# Reading a Nanobody Interface, One Mutation at a Time

The target is an NlpC/P60 family protein from Bacteroidales, and the sequence used may be one domain of it. Proteins of this family are often enzymes that cut bacterial cell-wall peptides. The binder is a nanobody, numbered here sequentially along its chain. Everything said about structure or binding in this document is computed, not measured.

Target sequence: MGGMTMSGVDCSGFVYNVYKDVYGISLPRNSQDIEKVVDPINDRKKLEEGDLVFFNGRSGKVNHVGIYIKDDTFVHTSTSRGVMISNLNEKYWANVYRRGGRHPELKDKKDKNKKA

Starting binder sequence: QVQLVESGGGLVQAGGSLRLSCAASGYTSDIIVFGWFRQAPGKEREGVAAMSSSGVLRLYADSVKGRFTISRDKGKNTVYLQMDSLKPEDTATYYCAAHRSTRGGGTEVQWGQGTQVTVSS

Predicted complex (target, then binder):
Amino acid sequence: MGGMTMSGVDCSGFVYNVYKDVYGISLPRNSQDIEKVVDPINDRKKLEEGDLVFFNGRSGKVNHVGIYIKDDTFVHTSTSRGVMISNLNEKYWANVYRRGGRHPELKDKKDKNKKA
Amino acid sequence: QVQLVESGGGLVQAGGSLRLSCAASGYTSDIIVFGWFRQAPGKEREGVAAMSSSGVLRLYADSVKGRFTISRDKGKNTVYLQMDSLKPEDTATYYCAAHRSTRGGGTEVQWGQGTQVTVSS
């Protein structure tokens, strides 16, 4: 399914904006620094909505980041395609998957933001 | 399987408001994201708004941000699109969508039949 068009932001810019707007959490602007401020989640079964998912680039460093939703599905963006919904089990993403992460403040902010 | 039925479309003047509803029935427990899409004659279908099944994560296209609000009732399988400050450019058939994961990866999308929104100047 095609994506939803948003202003031309890269993957970390999208995550930065969503975290600020939805959770009131200020993240670093780039994906490598974002990974440094979250607690790692190495077991995919423990991922919850709002957790971050990180992906490797060719250098072996974090190249891409998205926001986990449910059932191995995450939302993310690229400058060329806009906002996309993808699954960790898709061949491309499975091959470059690095690990998950949870911001220390996320649980408290999710509890305050629960609405119908 | 899930069935989606949109309602609430109609004719409205520019600057006005309209609220679309999407009633989901059938098996809904594996829905990951609810979305609203629209398609005007001669144009490609475009995403308008999306909401995680929890209701917490809500996303909007730039063209509607600040004017449209996606929501749902707690405990109900009805998703809404509140459309304020409507413009003639918002004229389209609006579709509700439900996104579910597949066993092999990727997502599967269930579509509603659509409801017409016409905004006159």
């Amino acid at each position: 399914m095609g994506g939803m068009t948003m202003s031309g932001v890269d993957c970390s810019g999208f995550v930065y904006n969503v975290y600020k707007d939805v959770y009131g959490i200020s993240l670093p602007r780039n994906s490598q620094d974002i990974e440094k401020v979250v607690d790692p989640i190495n077991d995919r079964k423990k991922l919850e909505e709002g957790d971050l998912v990180f992906f490797n680039g060719r250098s072996g460093k974090v190249n891409h980041v998205g926001i986990y939703i449910k059932d191995d599905t995450f939302v993310h963006t690229s400058t060329s395609r806009g906002v996309m919904i993808s699954n960790l089990n898709e061949k491309y993403w499975a091959n470059v998957y690095r690990r998950g992460g949870r911001h220390p403040e996320l649980k408290d902010k999710k509890d305050k933001n629960k609405k119908a | 399987q899930v069935q989606l039925v949109e309602s609430g479309g109609g004719l409205v003047q520019a600057g006005g408001s309209l609220r679309l509803s999407c009633a989901a029935s059938g098996y809904t427990s594996d829905i990951i994201v609810f979305g609203w899409f629209r398609q005007a004659p001669g144009k490609e279908r475009e995403g308008v708004a999306a909401m995680s099944s929890s209701g917490v994560l809500r996303l909007y296209a730039d063209s509607v941000k600040g004017r449209f609000t996606i929501s749902r009732d707690k405990g109900k399988n009805t998703v809404y699109l509140q459309m304020d400050s409507l413009k003639p450019e918002d004229t389209a058939t609006y579709y509700c969508a439900a996104h579910r994961s597949t066993r092999g990866g990727g997502t599967e999308v269930q579509w509603g039949q659509g409801t017409q929104v016409t905004v006159s100047s």

The target site combines a greasy surface with charge. Phe14 and Val18 lie on a helix, while Ile67, Ile69, Val75, Val83 and Ile85 lie on strands. Around them sit the acids Glu49 and Asp71 and the bases Lys70 and Arg81.

In the starting model, binder CDR1 residues Ser29 and Ile31 make backbone hydrogen bonds to target Lys70, Ile32 rests on Ile69 and Thr73, and Val33 meets Ile85. In CDR2, Ser52 and Ser54 hydrogen-bond to Glu49, and Leu59 covers Met6 and Phe14. In CDR3, His99 touches Ile85.

Each trial changes the parent sequence, meaning the best design so far. A mutation is carried forward only if the variant is predicted to be better.

## Trial 1: Leu59Tyr

Were the binder to carry Leu59Tyr, in CDR2, how would it fare against the target relative to the parent sequence?

Result: Likely better, so Tyr59 enters the parent. Leu59 touches target Met6 and Phe14; Tyr59 keeps Phe14 and adds Met4, Val75 and Val83. The larger aromatic ring probably helps by covering more of the greasy surface.

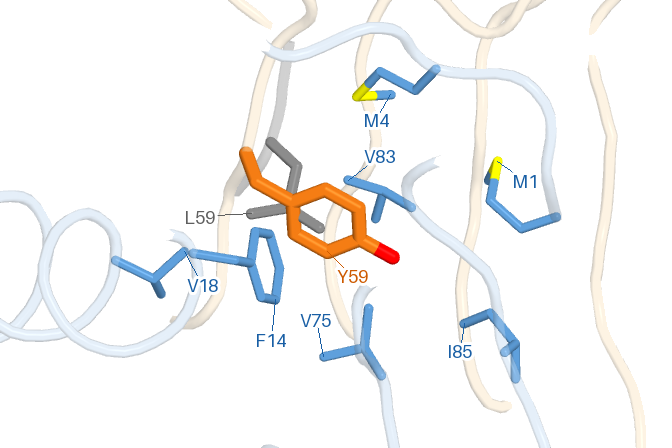
Leu59Tyr near target residues Phe14, Val75 and Val83, with the old side chain gray, the new one orange and the target's residues blue. Each close-up shows one of several predicted models, with close polar atoms joined by dashes; a bond that most other predictions lack is treated as absent in the text.

## Trial 2: Thr107Tyr

Is it true that Thr107Tyr, in CDR3, would leave binding to the target unaffected?

Result: No, binding is predicted to drop, and Thr107 stays. Thr107 has no steady target contact in this parent, whereas Tyr107 reaches Asn87 and Glu90 and hydrogen-bonds to Glu90. The added contacts do not explain the loss.

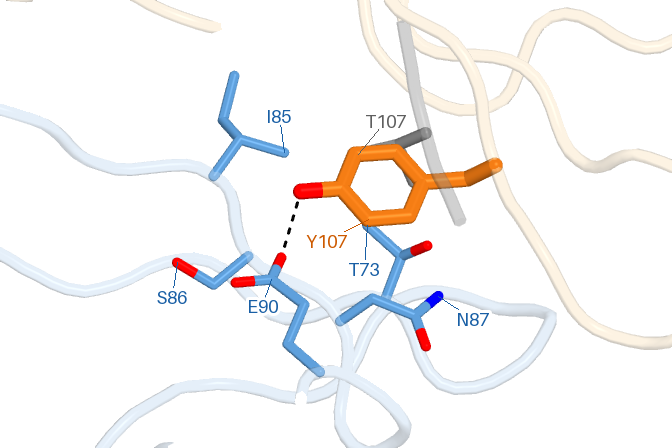
Thr107Tyr beside target residues Asn87 and Glu90.

## Trial 3: Leu57His

Classify the effect of Leu57His, in CDR2, on interface affinity: enhancing, neutral or detrimental?

Result: Neutral, by prediction, so the parent sequence is kept. Leu57 rests on Glu49 and Ile67; His57 instead hydrogen-bonds to Tyr23 and Glu49. The binder also shifts, and Ser54 loses its hydrogen bond to Glu49 while binder Glu44 gains a salt bridge with target Arg81. Polar gains may offset the lost greasy contact.

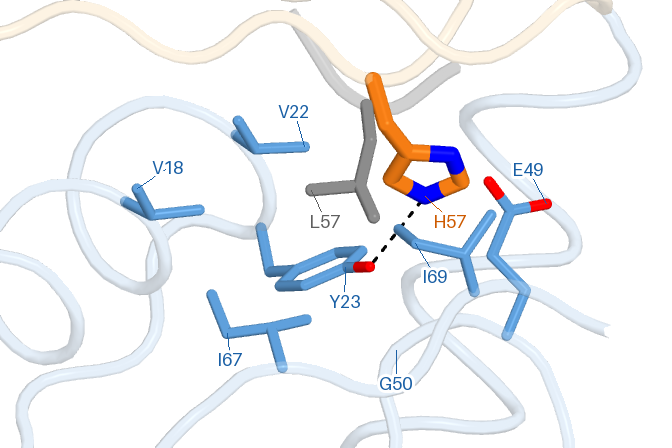
Leu57His near target residues Tyr23, Glu49 and Ile67.

## Trial 4: Ser29Tyr + Ser101Ala

How does Ser29Tyr + Ser101Ala, pairing a CDR1 mutation with a CDR3 one, alter the way the binder recognises the target?

Result: Recognition is predicted to be about unchanged, and neither mutation is adopted. Residue 29 only grazes Lys70, as serine or as tyrosine. Ser101 lightly meets Asp71, and Ala101 lightly meets Asp71, Thr73 and Asn87. Such slight contacts fit a small effect, though the pair cannot show what each mutation does alone.

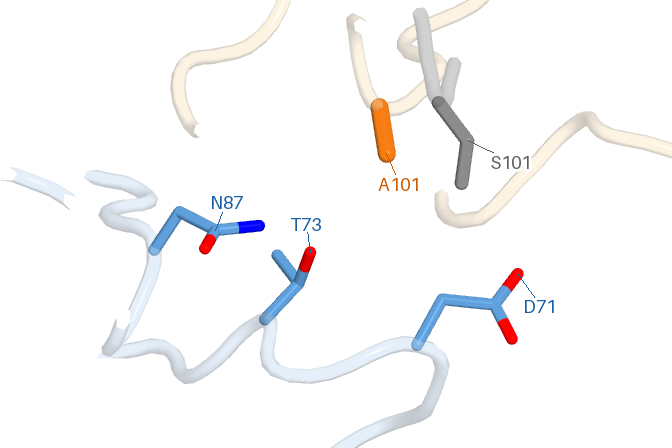
Ser101Ala near target residues Asp71, Thr73 and Asn87.

## Trial 5: Gly35Thr

Is the Gly35Thr variant, altered in CDR1, a stronger or weaker binder than the parent sequence?

Result: Neither; it is predicted to be about on par, and Gly35 remains. Glycine has no steady target contact here, and Thr35 makes only a light one with Ile85. The pose moves: Ile32 trades Lys70 and Thr73 for Asp71, and Ser54 loses its bond to Glu49, while Glu44 pairs with Arg81. These changes may roughly cancel.

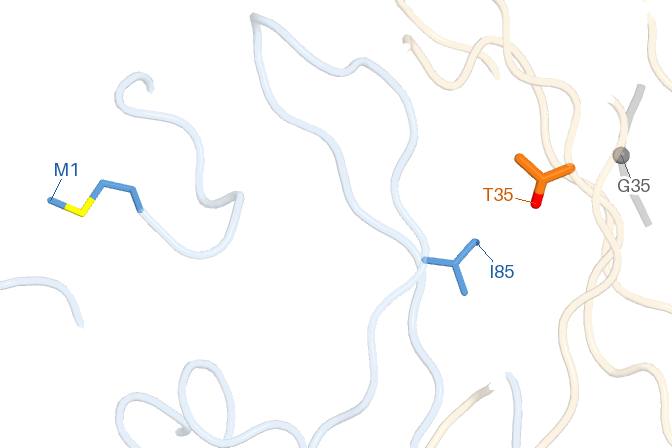
Gly35Thr beside target residue Ile85.

## Trial 6: His99Trp

If we swap in the His99Trp variant, changed in CDR3, does the binder hold onto the target any differently?

Result: Yes, it is predicted to lose some hold, so His99 stays. Both side chains meet Ile85, but with tryptophan the pose shifts. Ile32 leaves Ile69 and Leu57 leaves Ile67, even as Glu44 gains a salt bridge with Arg81. Tryptophan's bulk may be what disturbs the neighboring greasy contacts.

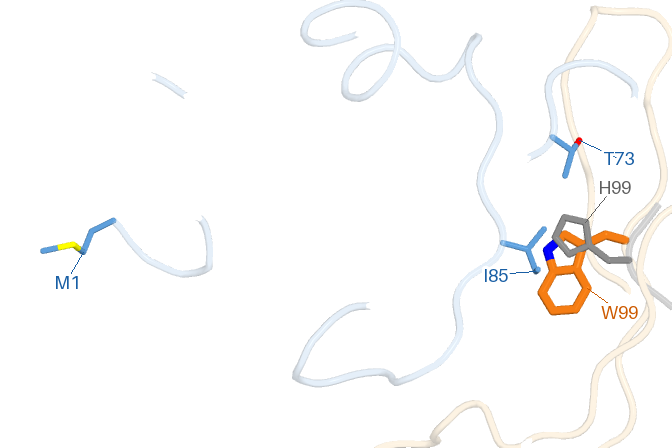
His99Trp near target residues Ile85 and Thr73.

## Trial 7: Ile32Trp

Were the binder to carry Ile32Trp, in CDR1, how would it fare against the target relative to the parent sequence?

Result: Likely far worse, and Ile32 is retained. Ile32 sits against Ile69, Lys70 and Thr73. With Trp32 the model settles on no reliable placement, so there are no new contacts to interpret. The much larger side chain may simply not fit where isoleucine does.

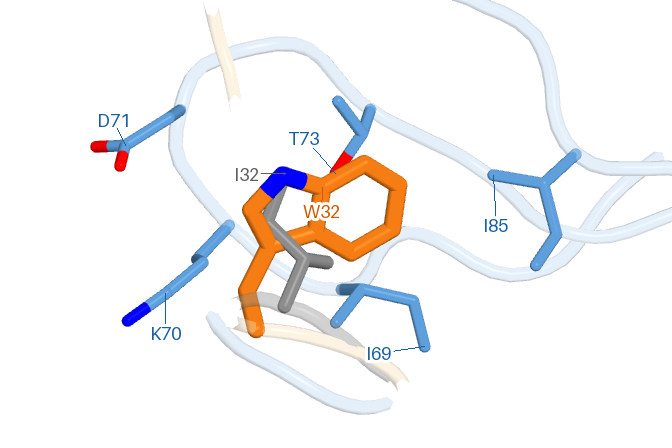
Ile32Trp near target residues Ile69, Lys70 and Thr73.

## Trial 8: Val56Thr

Is it true that Val56Thr, in CDR2, would leave binding to the target unaffected?

Result: No, binding is predicted to drop, and Val56 is kept. Valine lightly touches Val22, Tyr23, Glu49 and Asn113; threonine keeps only Val22 and Glu49. Nearby, Leu57 loses Ile67 and Asp62 loses Ser7. Threonine is similar in size but more polar, which may suit this spot less.

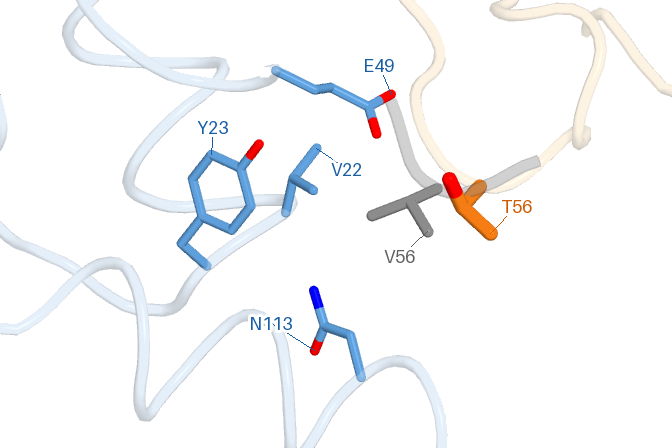
Val56Thr near target residues Val22, Tyr23, Glu49 and Asn113.

## Trial 9: Gly35Ile

Classify the effect of Gly35Ile, in CDR1, on interface affinity: enhancing, neutral or detrimental?

Result: Detrimental, by prediction, and the parent sequence stands. Ile35 gains a firm contact with Ile85 where glycine had none. Yet the pose shifts, Tyr59 leaves Met4, and Asp62 loses both its contact with Ser7 and its hydrogen bond to that residue's backbone. Isoleucine is bulkier than the threonine tried here earlier, and its size may cost more than its contact returns.

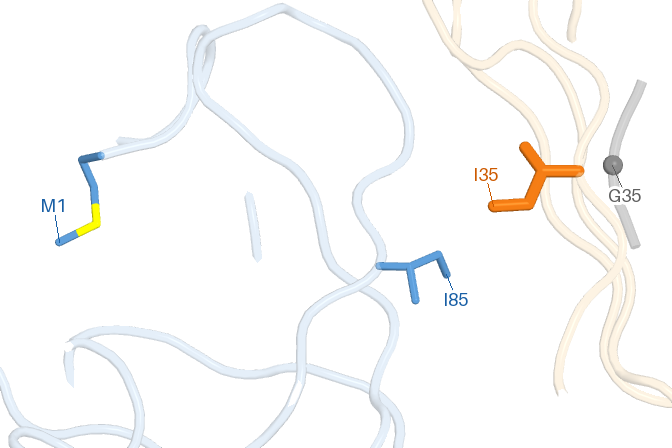
Gly35Ile beside target residue Ile85.

## Trial 10: Ser101Phe

How does Ser101Phe, in CDR3, alter the way the binder recognises the target?

Result: Recognition is predicted to worsen greatly, so Ser101 stays. Serine grazes Asp71; phenylalanine grazes Asp71 and Asn87. Elsewhere, Asp62 loses its contacts with Ser7. A large greasy ring gains little beside a charged acid and a polar asparagine, which may be part of the reason.

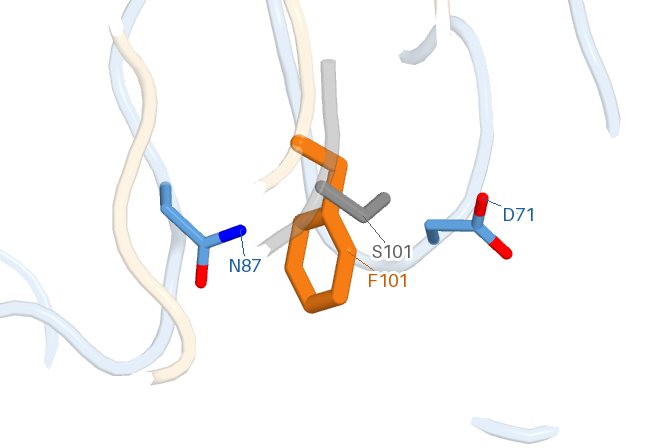
Ser101Phe near target residues Asp71 and Asn87.

## Trial 11: Ser54Phe

Is the Ser54Phe variant, altered in CDR2, a stronger or weaker binder than the parent sequence?

Result: Weaker, and by a wide margin, according to the prediction; Ser54 remains. Serine hydrogen-bonds to Glu49, while Phe54 only brushes Lys70. The pose shifts, costing Ile32 its contact with Ile69 and Leu57 its contact with Ile67, despite new bonds from Glu44 and Gly47 to Arg81. Phenylalanine's side chain cannot hydrogen-bond to the acid, a likely contributor.

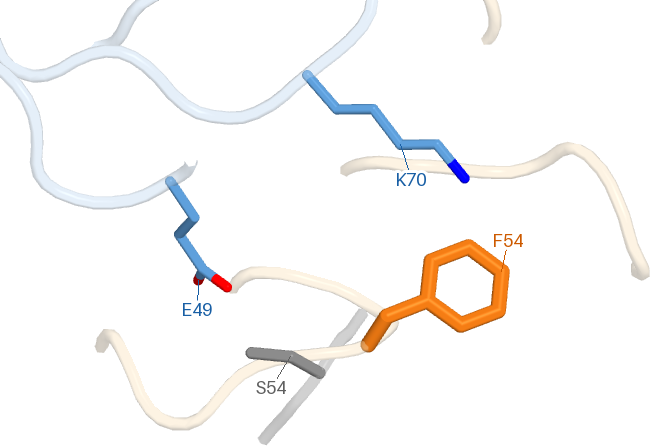
Ser54Phe near target residues Glu49 and Lys70.

## Trial 12: Ser52Tyr + His99Leu

If we swap in the Ser52Tyr + His99Leu variant, with one change in CDR2 and one in CDR3, does the binder hold onto the target any differently?

Result: Yes, it is predicted to lose most of its hold, and neither mutation is carried forward. Ser52 hydrogen-bonds to Glu49 and His99 meets Ile85, but the variant yields no dependable pose. The contacts therefore cannot say which mutation does the damage.

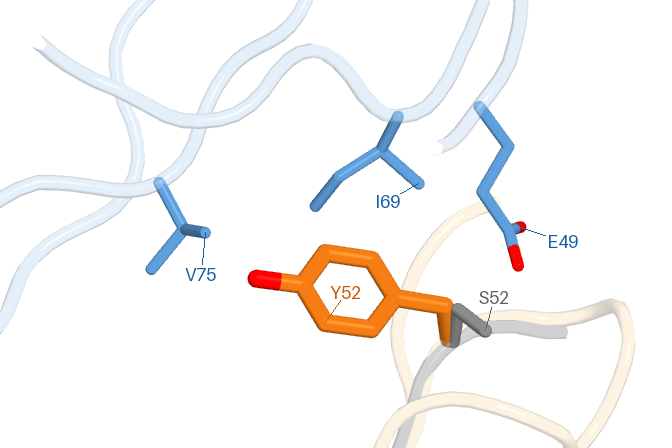
Ser52Tyr laid onto the earlier design's pose, near target residues Glu49, Ile69 and Val75.

## Trial 13: Ile31Pro + Ser52Lys

Were the binder to carry Ile31Pro + Ser52Lys, in CDR1 and CDR2, how would it fare against the target relative to the parent sequence?

Result: Likely far worse, so both original residues stay. Lys52 does form a salt bridge with Glu49, as opposite charges should. But Pro31 loses the backbone hydrogen bond that Ile31 makes to Lys70, Ser54 loses its bond to Glu49, and Leu57 leaves Ile67. The new salt bridge evidently does not make up for the rest, though the blame cannot be divided between the two mutations.

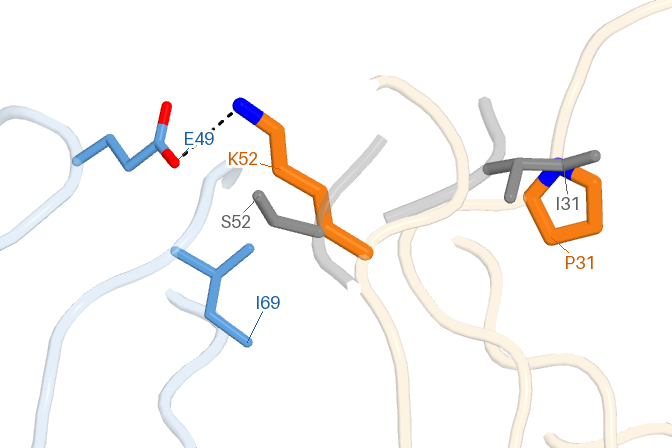
Ile31Pro + Ser52Lys near target residues Glu49 and Ile69.

## Trial 14: Ser101Asp

Is it true that Ser101Asp, in CDR3, would leave binding to the target unaffected?

Result: No, binding is predicted to drop, and Ser101 is kept again. Serine sits lightly beside Asp71; Asp101 presses closer to it. Two negative charges side by side repel, the likeliest reason for the loss.

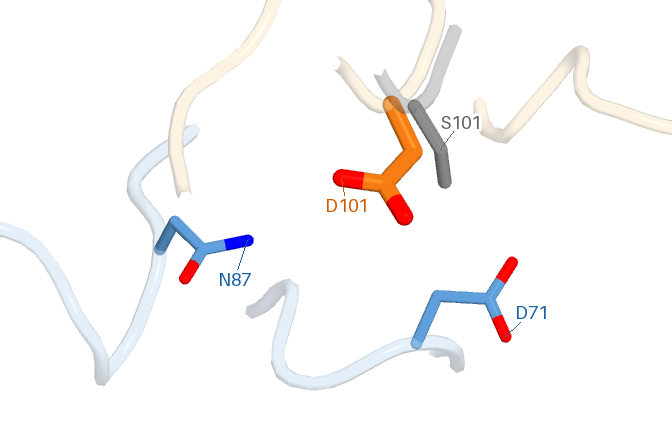
Ser101Asp near target residues Asp71 and Asn87.

## Trial 15: Ser54Asn + His99Tyr

Classify the effect of Ser54Asn + His99Tyr, in CDR2 and CDR3, on interface affinity: enhancing, neutral or detrimental?

Result: Enhancing, by prediction, and both mutations join the parent. Asn54 keeps the hydrogen bond to Glu49, and Tyr99 keeps the contact with Ile85. The pose shifts: Glu44 and Gly47 bond to Arg81, while Ser52 loses its bond to Glu49. Both replacements preserve the local chemistry, which may be why they are tolerated, but the gain belongs to the pair.

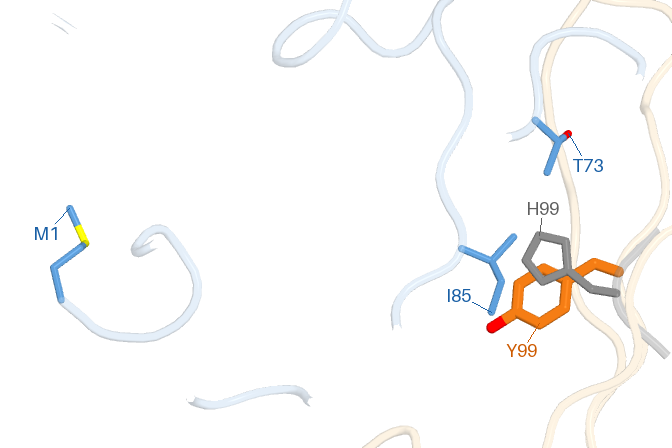
His99Tyr near target residues Ile85 and Thr73.

## Trial 16: Tyr59Leu

How does Tyr59Leu, which restores the original CDR2 residue, alter the way the binder recognises the target?

Result: Recognition is predicted to improve, so Leu59 returns to the parent. Tyr59 touches Phe14, Val18, Ile69, Val75 and Val83; Leu59 keeps Phe14, Val75 and Val83. Meanwhile Phe37 gains Ile85 and Ser52 gains Ile69. The smaller side chain may let these neighbors settle closer in the shifted pose.

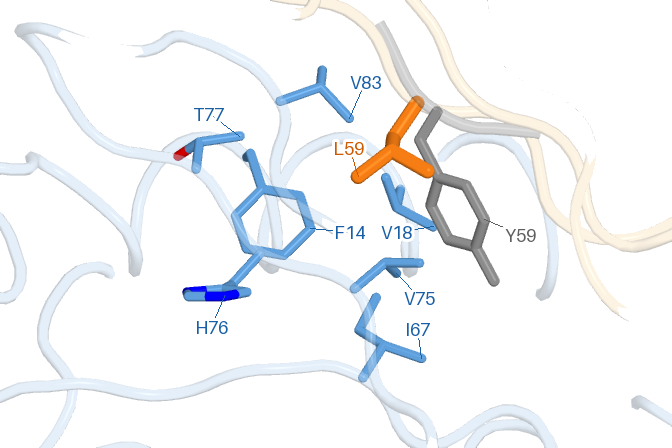
Tyr59Leu near target residues Phe14, Val18, Val75 and Val83.

## Trial 17: Ser52Leu

Is the Ser52Leu variant, altered in CDR2, a stronger or weaker binder than the parent sequence?

Result: Weaker, and by a large margin, as predicted; Ser52 stays. Serine rests on Ile69, and Leu52 touches both Ile69 and Glu49. Around it, however, Val33 leaves Ile69, Phe37 leaves Ile85 and Leu57 leaves Glu49. The bulkier leucine probably disrupts its neighbors more than it helps.

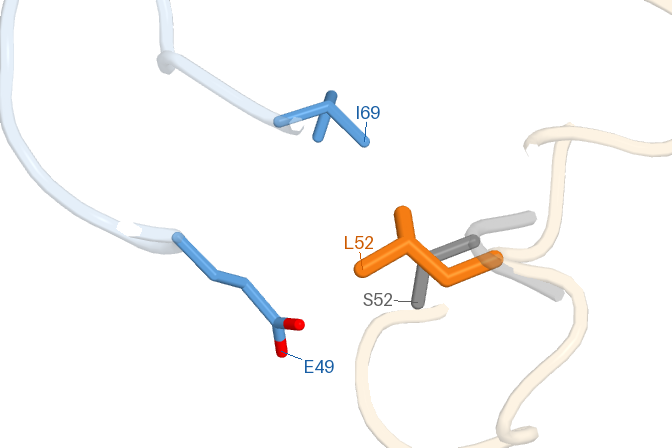
Ser52Leu near target residues Glu49 and Ile69.

## The best design

The best design is the parent left after Tyr59Leu. It differs from the start only by Ser54Asn + His99Tyr, and it is predicted to bind far better than the start.

Final binder sequence: QVQLVESGGGLVQAGGSLRLSCAASGYTSDIIVFGWFRQAPGKEREGVAAMSSNGVLRLYADSVKGRFTISRDKGKNTVYLQMDSLKPEDTATYYCAAYRSTRGGGTEVQWGQGTQVTVSS

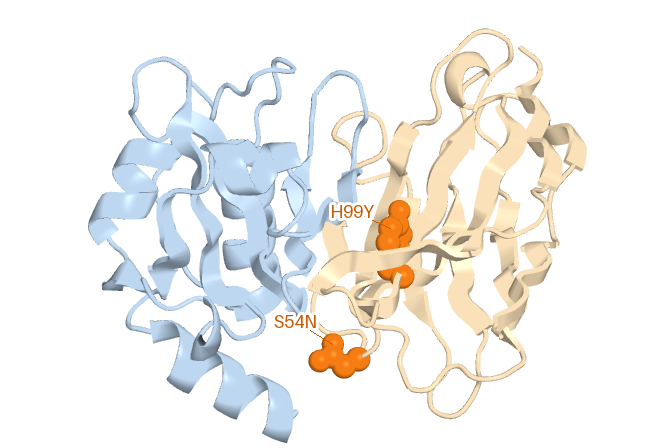
The whole final complex, with the target pale blue, the binder pale orange and the side chains that differ from the start shown as orange spheres.

## What this target wants from a binder

The predictions favor modest greasy side chains over the target's strands. Ile32 and Val33 in CDR1 and Leu57 and Leu59 in CDR2 supply them, and tryptophan at 32 is strongly disfavored. Position 57 also tolerates histidine. Position 59 depends on context: tyrosine is favored in the first background, leucine after the pose has shifted.

Near Glu49, position 54 appears to want a small polar side chain able to hydrogen-bond. Asparagine does this in the final model, while phenylalanine fares badly. Position 52 is best left as serine: leucine alone is far worse, and the tyrosine and lysine variants also fail, though each came with a second mutation.

At position 99, beside Ile85, tyrosine is favored alongside Asn54, while tryptophan is not. Near Asp71, Ser101 suits the site, hydrogen-bonding to that acid in the final model; a large ring or a negative charge there is disfavored. Gly35 accepts threonine but not the bulkier isoleucine.

Finally, the predictions warn against counting contacts alone. Tyr107, Lys52 and Ile35 all gain some, yet the variants carrying them are predicted to be worse. What they favor is a new side chain that leaves its neighbors in place.